# Side-chain swaps in a minibinder for Actinomyces glucokinase

A tryptophan sits in a loop of Actinomyces glucokinase, at a site that mixes hydrophobic side chains, glycines and charged residues. That site was the target for a 63-residue helical minibinder and a series of its variants. Every structure and outcome described here was computed, and none was measured in the lab.

Target sequence: MAARWAVGVDVGGTTIKTVVSNAAGQAVLRRTDPTPHGAQEVVATVARVVSEVDADLEAGRVREGARALAPEEVVHPVGVDVPGIVDEDAGVAVLSVNLGWGRVPMRLDLERALGRPVSLGHDVRSGAWAESRWGAAGPHCVYLALGTGLAAAVVLDGRPVVSGGWAGEVGQMLVPDPDSPGSLARLEDVVSAGALARRWARSRPAGTRGRVVEEGALGVLREVERGDAEAARVWDTGLDALAELVARTACLLGPVDVVIGGGLAGAGRARLVEPLRNRVADLLTVCPPPRVLVAGLGPWSQALGSAGRALAASGEGG

Starting binder: MLSDEQAQALMDFLFERADSDDEGDRHLARRGVQAFLRNYNSDNYSDVIKELRKQGREYLASQ

Co-folded model of the target and the binder:
Amino acid sequence: MAARWAVGVDVGGTTIKTVVSNAAGQAVLRRTDPTPHGAQEVVATVARVVSEVDADLEAGRVREGARALAPEEVVHPVGVDVPGIVDEDAGVAVLSVNLGWGRVPMRLDLERALGRPVSLGHDVRSGAWAESRWGAAGPHCVYLALGTGLAAAVVLDGRPVVSGGWAGEVGQMLVPDPDSPGSLARLEDVVSAGALARRWARSRPAGTRGRVVEEGALGVLREVERGDAEAARVWDTGLDALAELVARTACLLGPVDVVIGGGLAGAGRARLVEPLRNRVADLLTVCPPPRVLVAGLGPWSQALGSAGRALAASGEGG
Amino acid sequence: MLSDEQAQALMDFLFERADSDDEGDRHLARRGVQAFLRNYNSDNYSDVIKELRKQGREYLASQ
Repeated sequence: MAARWAVGVDVGGTTIKTVVSNAAGQAVLRRTDPTPHGAQEVVATVARVVSEVDADLEAGRVREGARALAPEEVVHPVGVDVPGIVDEDAGVAVLSVNLGWGRVPMRLDLERALGRPVSLGHDVRSGAWAESRWGAAGPHCVYLALGTGLAAAVVLDGRPVVSGGWAGEVGQMLVPDPDSPGSLARLEDVVSAGALARRWARSRPAGTRGRVVEEGALGVLREVERGDAEAARVWDTGLDALAELVARTACLLGPVDVVIGGGLAGAGRARLVEPLRNRVADLLTVCPPPRVLVAGLGPWSQALGSAGRALAASGEGG
Repeated sequence: MLSDEQAQALMDFLFERADSDDEGDRHLARRGVQAFLRNYNSDNYSDVIKELRKQGREYLASQ
């Protein structure tokens, strides 16, 4: 029987998301589990979760409509994403400050625990791959995750660029600080959903700053819509900095699709996507402006991407 | 939140690389220490975490 499905596991900072999904990005199982801290603890938890999925398959509980999947329909490799810096080629989890590891041979540890091949990946690169395969983007794209921070992934010819795990660290690049002329700031401290809220909060009464930060970038946008000049400055200078990144990326890679994900994507076309594209167009002379798209696959995209990578490793998903 | 033992092991790993001849290791150390300080940003932690924060600040100030 030809295997058509894969297990994909996305280890997040607080939640592990697991799917069983096919080459079209359609999942028949979705589950969540708490993320522990520590490399060995994560390995043990992933092994337990996959064992429970295997038991569900054996029991006929994993179903496509009325039909139970046979365990033989699931490919042997398991896709697993971890956060932080991940050298996918070496199978090494280089660093996760949030989960507490440095330079762990994560692929080997998972393979030992699972008794199966593991396709190790990075969470944002897996999401980018999924968007390039099943989302609105074509096979060449840059995915920008604008959440608490800023991360990116480049996909060329359907393949994420890894470069030892360092590719995509655009949020760490120093740029002019719009809040302190003459100084530099990390790009992710200028424009991310978290950064916009924190920058706006600086102008608010000290007793309200926690609440302002919790309301996030959409809270800033609400104040922009009410006509607050400082909120508008924070929003606009954030978009200016993001447009600089996108324009340079287009000049370096060509006008590949730009996919916006993360919580800031919730600002939508009128307040984020179109103003960003317009700014990028104003910065370009020869290179045509790239398409700017909103990520389409929702909160399971990274788990779906890891399952797809496992299918590709088996020769089934490609 | 990391345990004291986990945080100590992580910061030991980063500080070992801070003095490396390898530029990639030095960048890893810097990024890791910056992220640690961002994640542990109050005074309501154990003495172990407080000392690690102090060492991280001193390291970054020297850069």

Each step made one swap in the reference, meaning the best design up to that point.

## 1. D25Q

Asp25, in the binder's second helix, formed a salt bridge with the target's Arg103. When D25Q was introduced, the predicted complex was far weaker.

The variant could not be placed reliably on the target. Glutamine is polar but neutral, so the lost charge pairing was the likely cause.

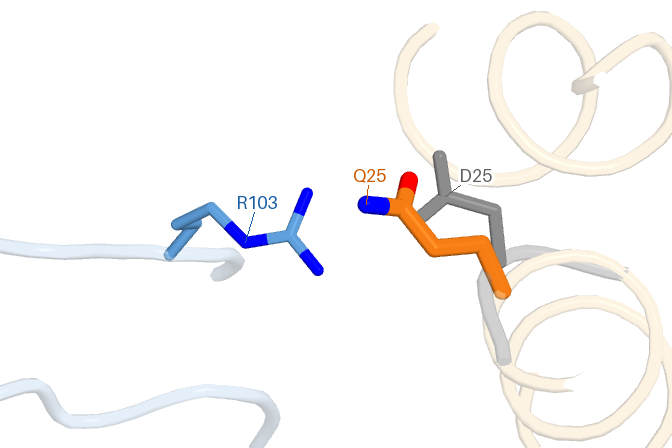
D25Q overlaid on the earlier pose beside target Arg103, with the old side chain in gray, the new one in orange and the target in blue. In every panel, a dashed line is a polar contact in that particular model; the description keeps to bonds found in a majority of the models.

## 2. R17L

Arg17, in the binder's first helix, held its positive charge near the target's Arg103. With leucine there, the modelled hold became much tighter, and this variant became the reference.

Leu17 only grazed Arg103, and the binder lost both Leu28's contact with target Val94 and Asn39's hydrogen bond to target Asn98. Relief from charge repulsion probably outweighed those losses.

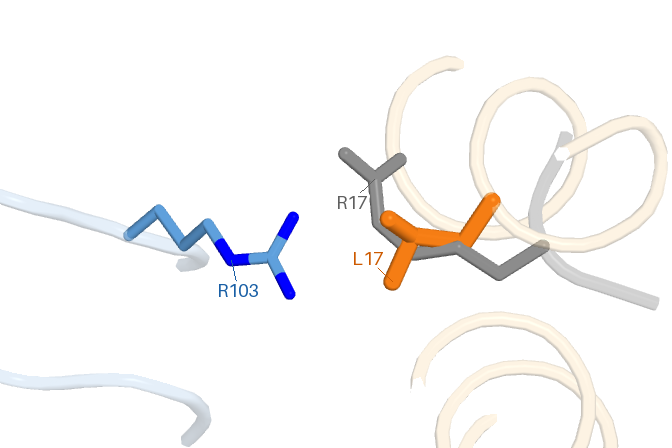
R17L beside the target's Arg103.

## 3. H27Q

His27, in the binder's second helix, rested against the target's Trp166. With H27Q, predicted binding dropped, and histidine stayed.

Gln27 found no lasting partner on the target. A flat histidine ring may suit the broad surface of tryptophan better than a flexible amide does.

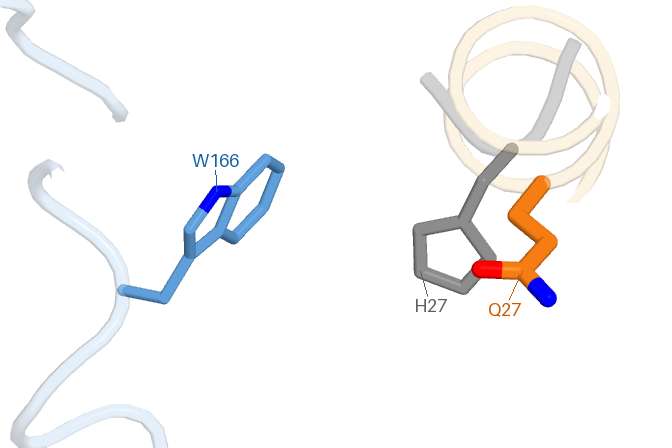
H27Q beside the target's Trp166.

## 4. F13Y

Phe13, in the binder's first helix, lay against Gly102 and Arg103 on a target strand. Introducing F13Y made the computed complex far weaker, so the swap was dropped.

Tyr13 kept those contacts, reached target Leu95 and hydrogen-bonded to the backbone of target Val94. The contacts alone did not explain the loss, though burying a hydroxyl can cost more than its hydrogen bond repays.

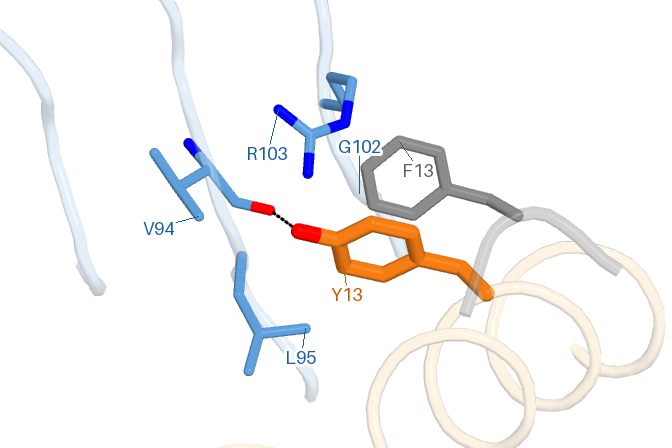
F13Y among target residues Val94, Leu95, Gly102 and Arg103.

## 5. A35F

Ala35, in the binder's second helix, sat against Val97 in a target loop. Changing it to phenylalanine loosened the predicted hold, and alanine remained.

Phe35 still touched Val97, while the binder's Arg38 gained a salt bridge to target Asp189. The ring found no new partner, and its rigid bulk may have fitted awkwardly.

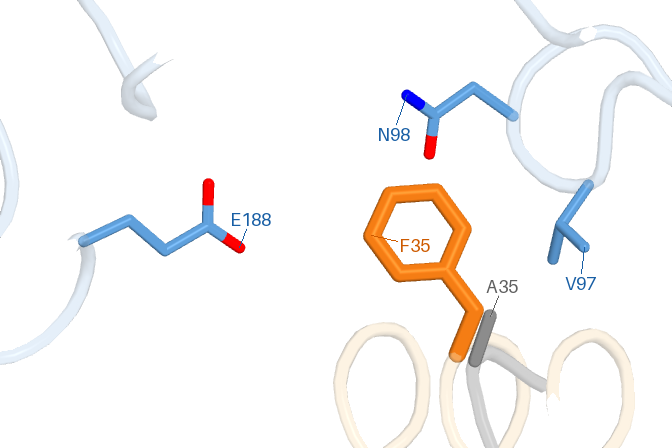
A35F with target residues Val97, Asn98 and Glu188.

## 6. N39I

Asn39, further along the binder's second helix, only brushed the target's Val97 and Asn98. When isoleucine was tried, modelled binding rose, and N39I joined R17L in the reference.

Ile39 settled against both loop residues. Its branched hydrophobic side chain probably filled space that asparagine had used poorly.

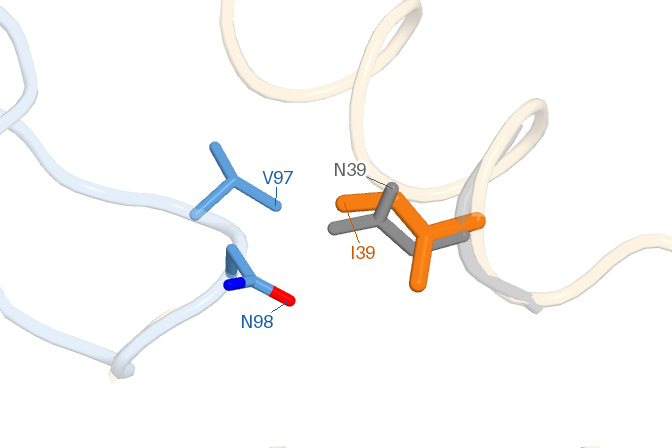
N39I beside the target's Val97 and Asn98.

## 7. A35K

The binder's Ala35 still touched target Val97. With A35K in place, the predicted complex was about as tight as before, and the reference did not change.

Lys35 kept the Val97 contact, and binder Arg38 gained salt bridges to target Glu188 and Asp189, without evident benefit. Lysine can bend, which may be why it was tolerated better than phenylalanine.

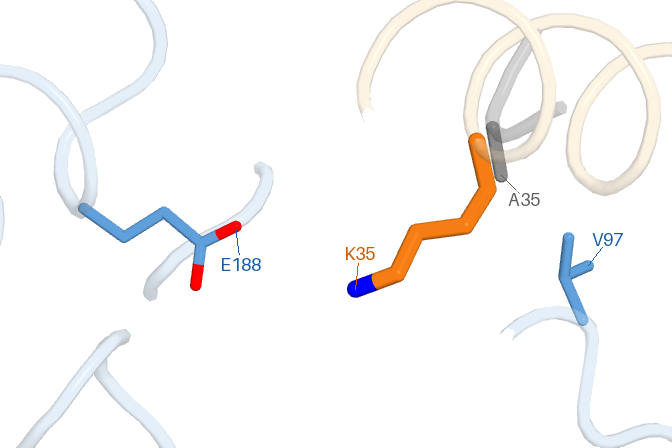
A35K with the target's Val97 and Glu188.

## 8. F13Q

Glutamine replaced the binder's Phe13, whose ring covered target Gly102 and Arg103. The computed hold was much looser, and the swap was set aside.

Gln13 touched Gly102 and hydrogen-bonded to its backbone but lost Arg103, while binder Leu10 picked up target Trp101. A polar bond was apparently a poor substitute for a broad aromatic face.

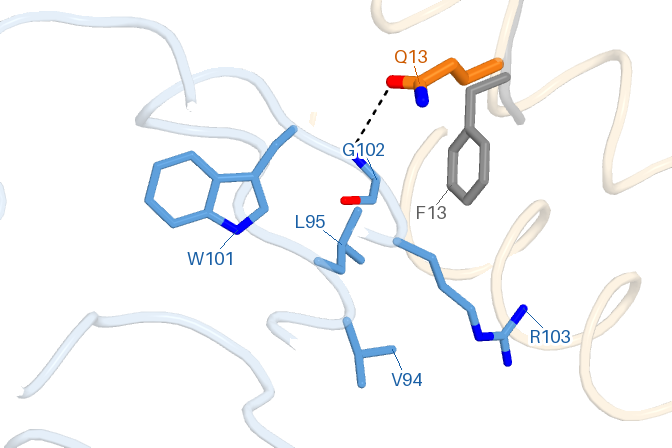
F13Q among target residues Val94, Leu95, Trp101, Gly102 and Arg103.

## 9. R38K

Arg38, in the binder's second helix, leaned on the target's Arg186 despite their like charges. With R38K, predicted binding held roughly steady, and arginine was retained.

Lys38 left Arg186 and formed salt bridges with target Glu188 and Asp189, but came near target Arg198. It seems to have traded one mixed electrostatic setting for another.

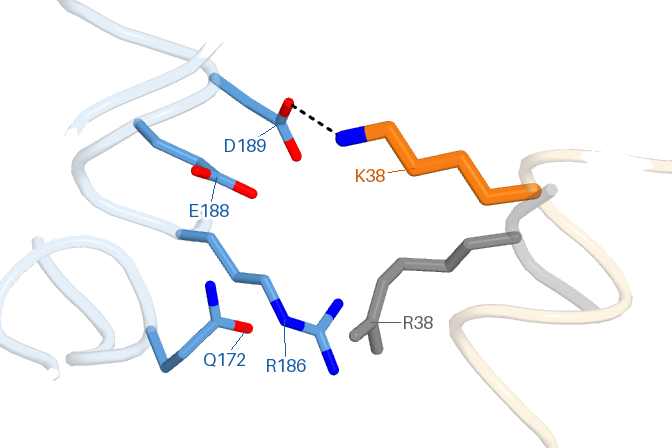
R38K among target residues Gln172, Arg186, Glu188 and Asp189.

## 10. F13N

Asparagine took the place of the binder's Phe13, over target Gly102 and Arg103. The modelled complex came out far weaker, so phenylalanine stayed.

Like glutamine, Asn13 touched Gly102, bonded to its backbone and lost Arg103, and binder Leu10 again met target Trp101. The similar behaviour of the two amides pointed to the missing ring as the cause.

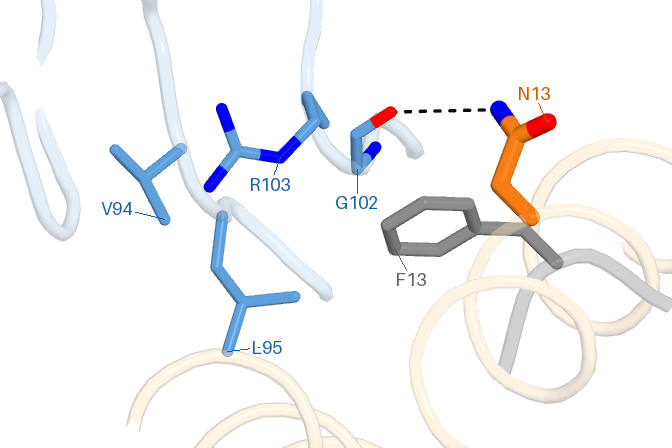
F13N with target residues Val94, Leu95, Gly102 and Arg103.

## 11. R31F

In the reference, Arg31 on the binder's second helix made only glancing contact with target Ile85, Trp166, Glu169 and Gln172. The change to phenylalanine tightened the predicted hold, and R31F was carried forward.

Phe31 nestled against target Leu95 and Gln172. A firmly seated ring probably suited this partly hydrophobic patch better than a mobile, charged chain.

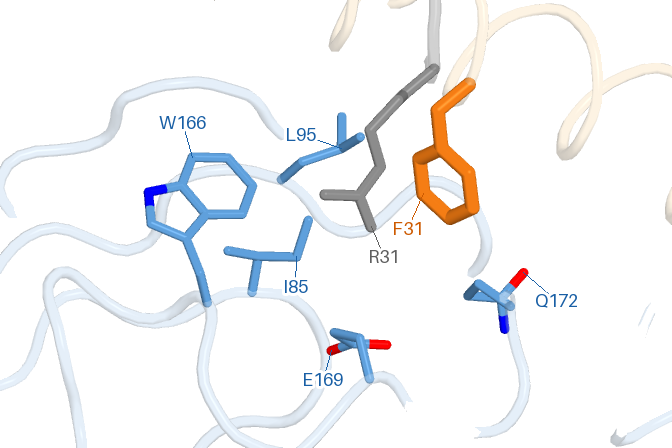
R31F among target residues Ile85, Leu95, Trp166, Glu169 and Gln172.

## 12. I39L

The binder's Ile39 lay against target Val97 and Asn98. When leucine was tried, computed binding fell sharply, and isoleucine was kept.

No dependable bound arrangement emerged. The two residues are isomers, so the result suggested that shape mattered here, perhaps isoleucine's branch close to the backbone.

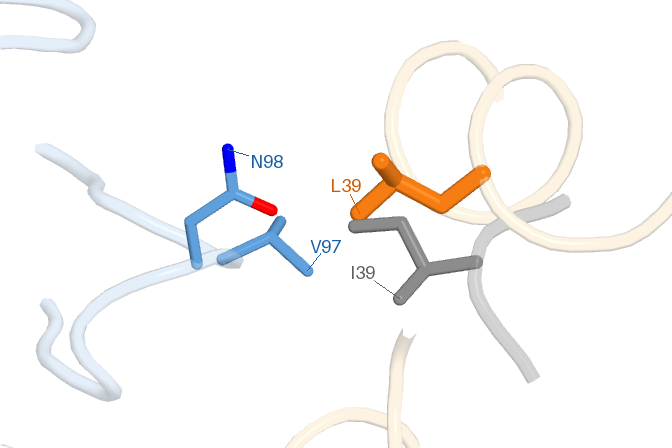
I39L beside the target's Val97 and Asn98.

## 13. F13I

The binder's Phe13 still spanned target Gly102 and Arg103. Once F13I was introduced, the predicted complex was much weaker, and the reference stood.

Ile13 touched only Gly102, although binder Leu28 regained target Val94. Hydrophobicity alone appeared insufficient without the reach and flatness of a ring.

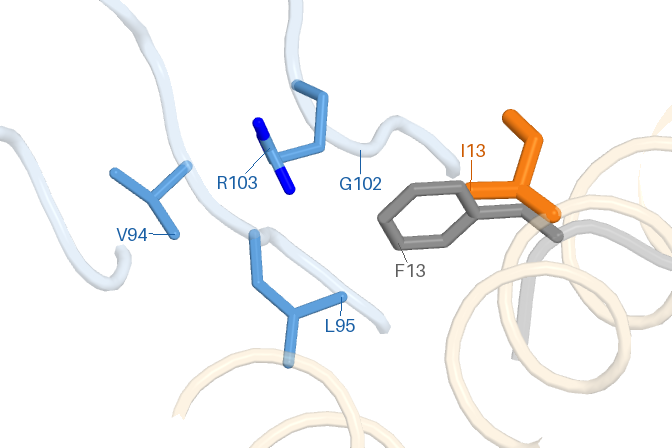
F13I among target residues Val94, Leu95, Gly102 and Arg103.

## 14. F13Y

Tyrosine again replaced the binder's Phe13 over target Gly102 and Arg103, now in a reference that included N39I and R31F. The modelled hold loosened, though by a smaller margin than in step 4, and the swap was not kept.

This time Tyr13 touched only Gly102 and made no backbone hydrogen bond. In both settings, the extra hydroxyl seemed hard to accommodate.

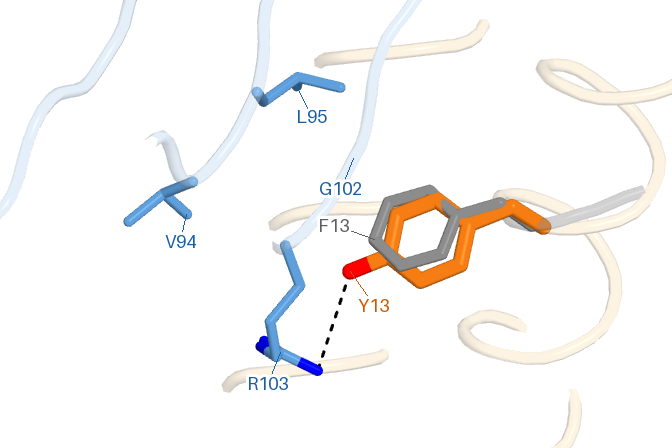
F13Y in the later reference, with target Val94, Leu95, Gly102 and Arg103.

## 15. R38L

The binder's Arg38 still rested against the like-charged Arg186 of the target. With R38L, predicted binding dropped steeply, and arginine stayed.

The variant had no trustworthy placement on the target. Since lysine was tolerated, this position may need a positive charge near the target's Glu188 and Asp189, or at least a long polar chain.

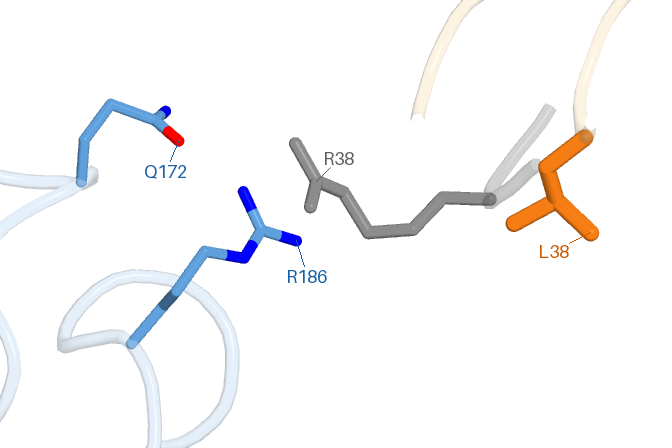
R38L overlaid on the earlier pose, with the target's Gln172 and Arg186.

## What this target wants from a binder

The best design was R17L+R31F+N39I. It had a confidently modelled interface and was predicted to bind far better than the start.

Final binder: MLSDEQAQALMDFLFELADSDDEGDRHLARFGVQAFLRIYNSDNYSDVIKELRKQGREYLASQ

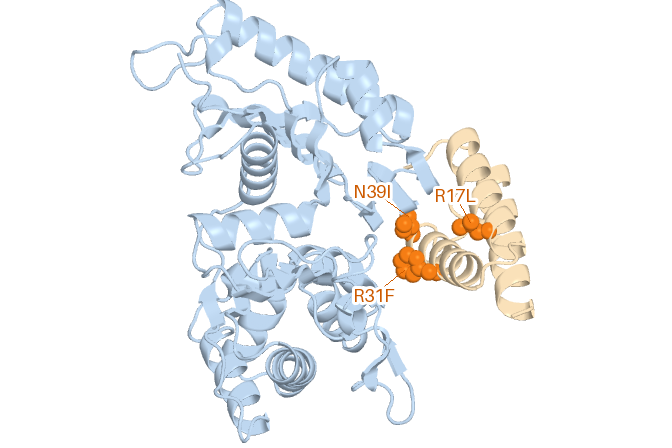
The whole final complex, with the target in pale blue, the binder in pale orange and the side chains changed by R17L+R31F+N39I as orange spheres.

Around the target's Arg103, the predictions favored a binder with phenylalanine at 13, negatively charged aspartate at 25 and uncharged leucine at 17. Along the second helix they favored rings at 27 and 31, with histidine against target Trp166 and phenylalanine against target Leu95 and Gln172.

Facing the target's Val97 loop, isoleucine did best at binder position 39, and alanine was enough at 35. Position 38 accepted either arginine or lysine. The binder's Met1, Leu2, Gln6, Leu10, Leu28 and Phe36 also lined the interface but were never varied.

The predictions argued against arginine at 17, glutamine at 25 or 27, a bulky ring at 35, leucine at 38 or 39, and every replacement tried for Phe13. They also favored judging a charge by its whole neighbourhood: positions 17 and 38 each put an arginine near a target arginine, yet the same swap to leucine had opposite predicted effects.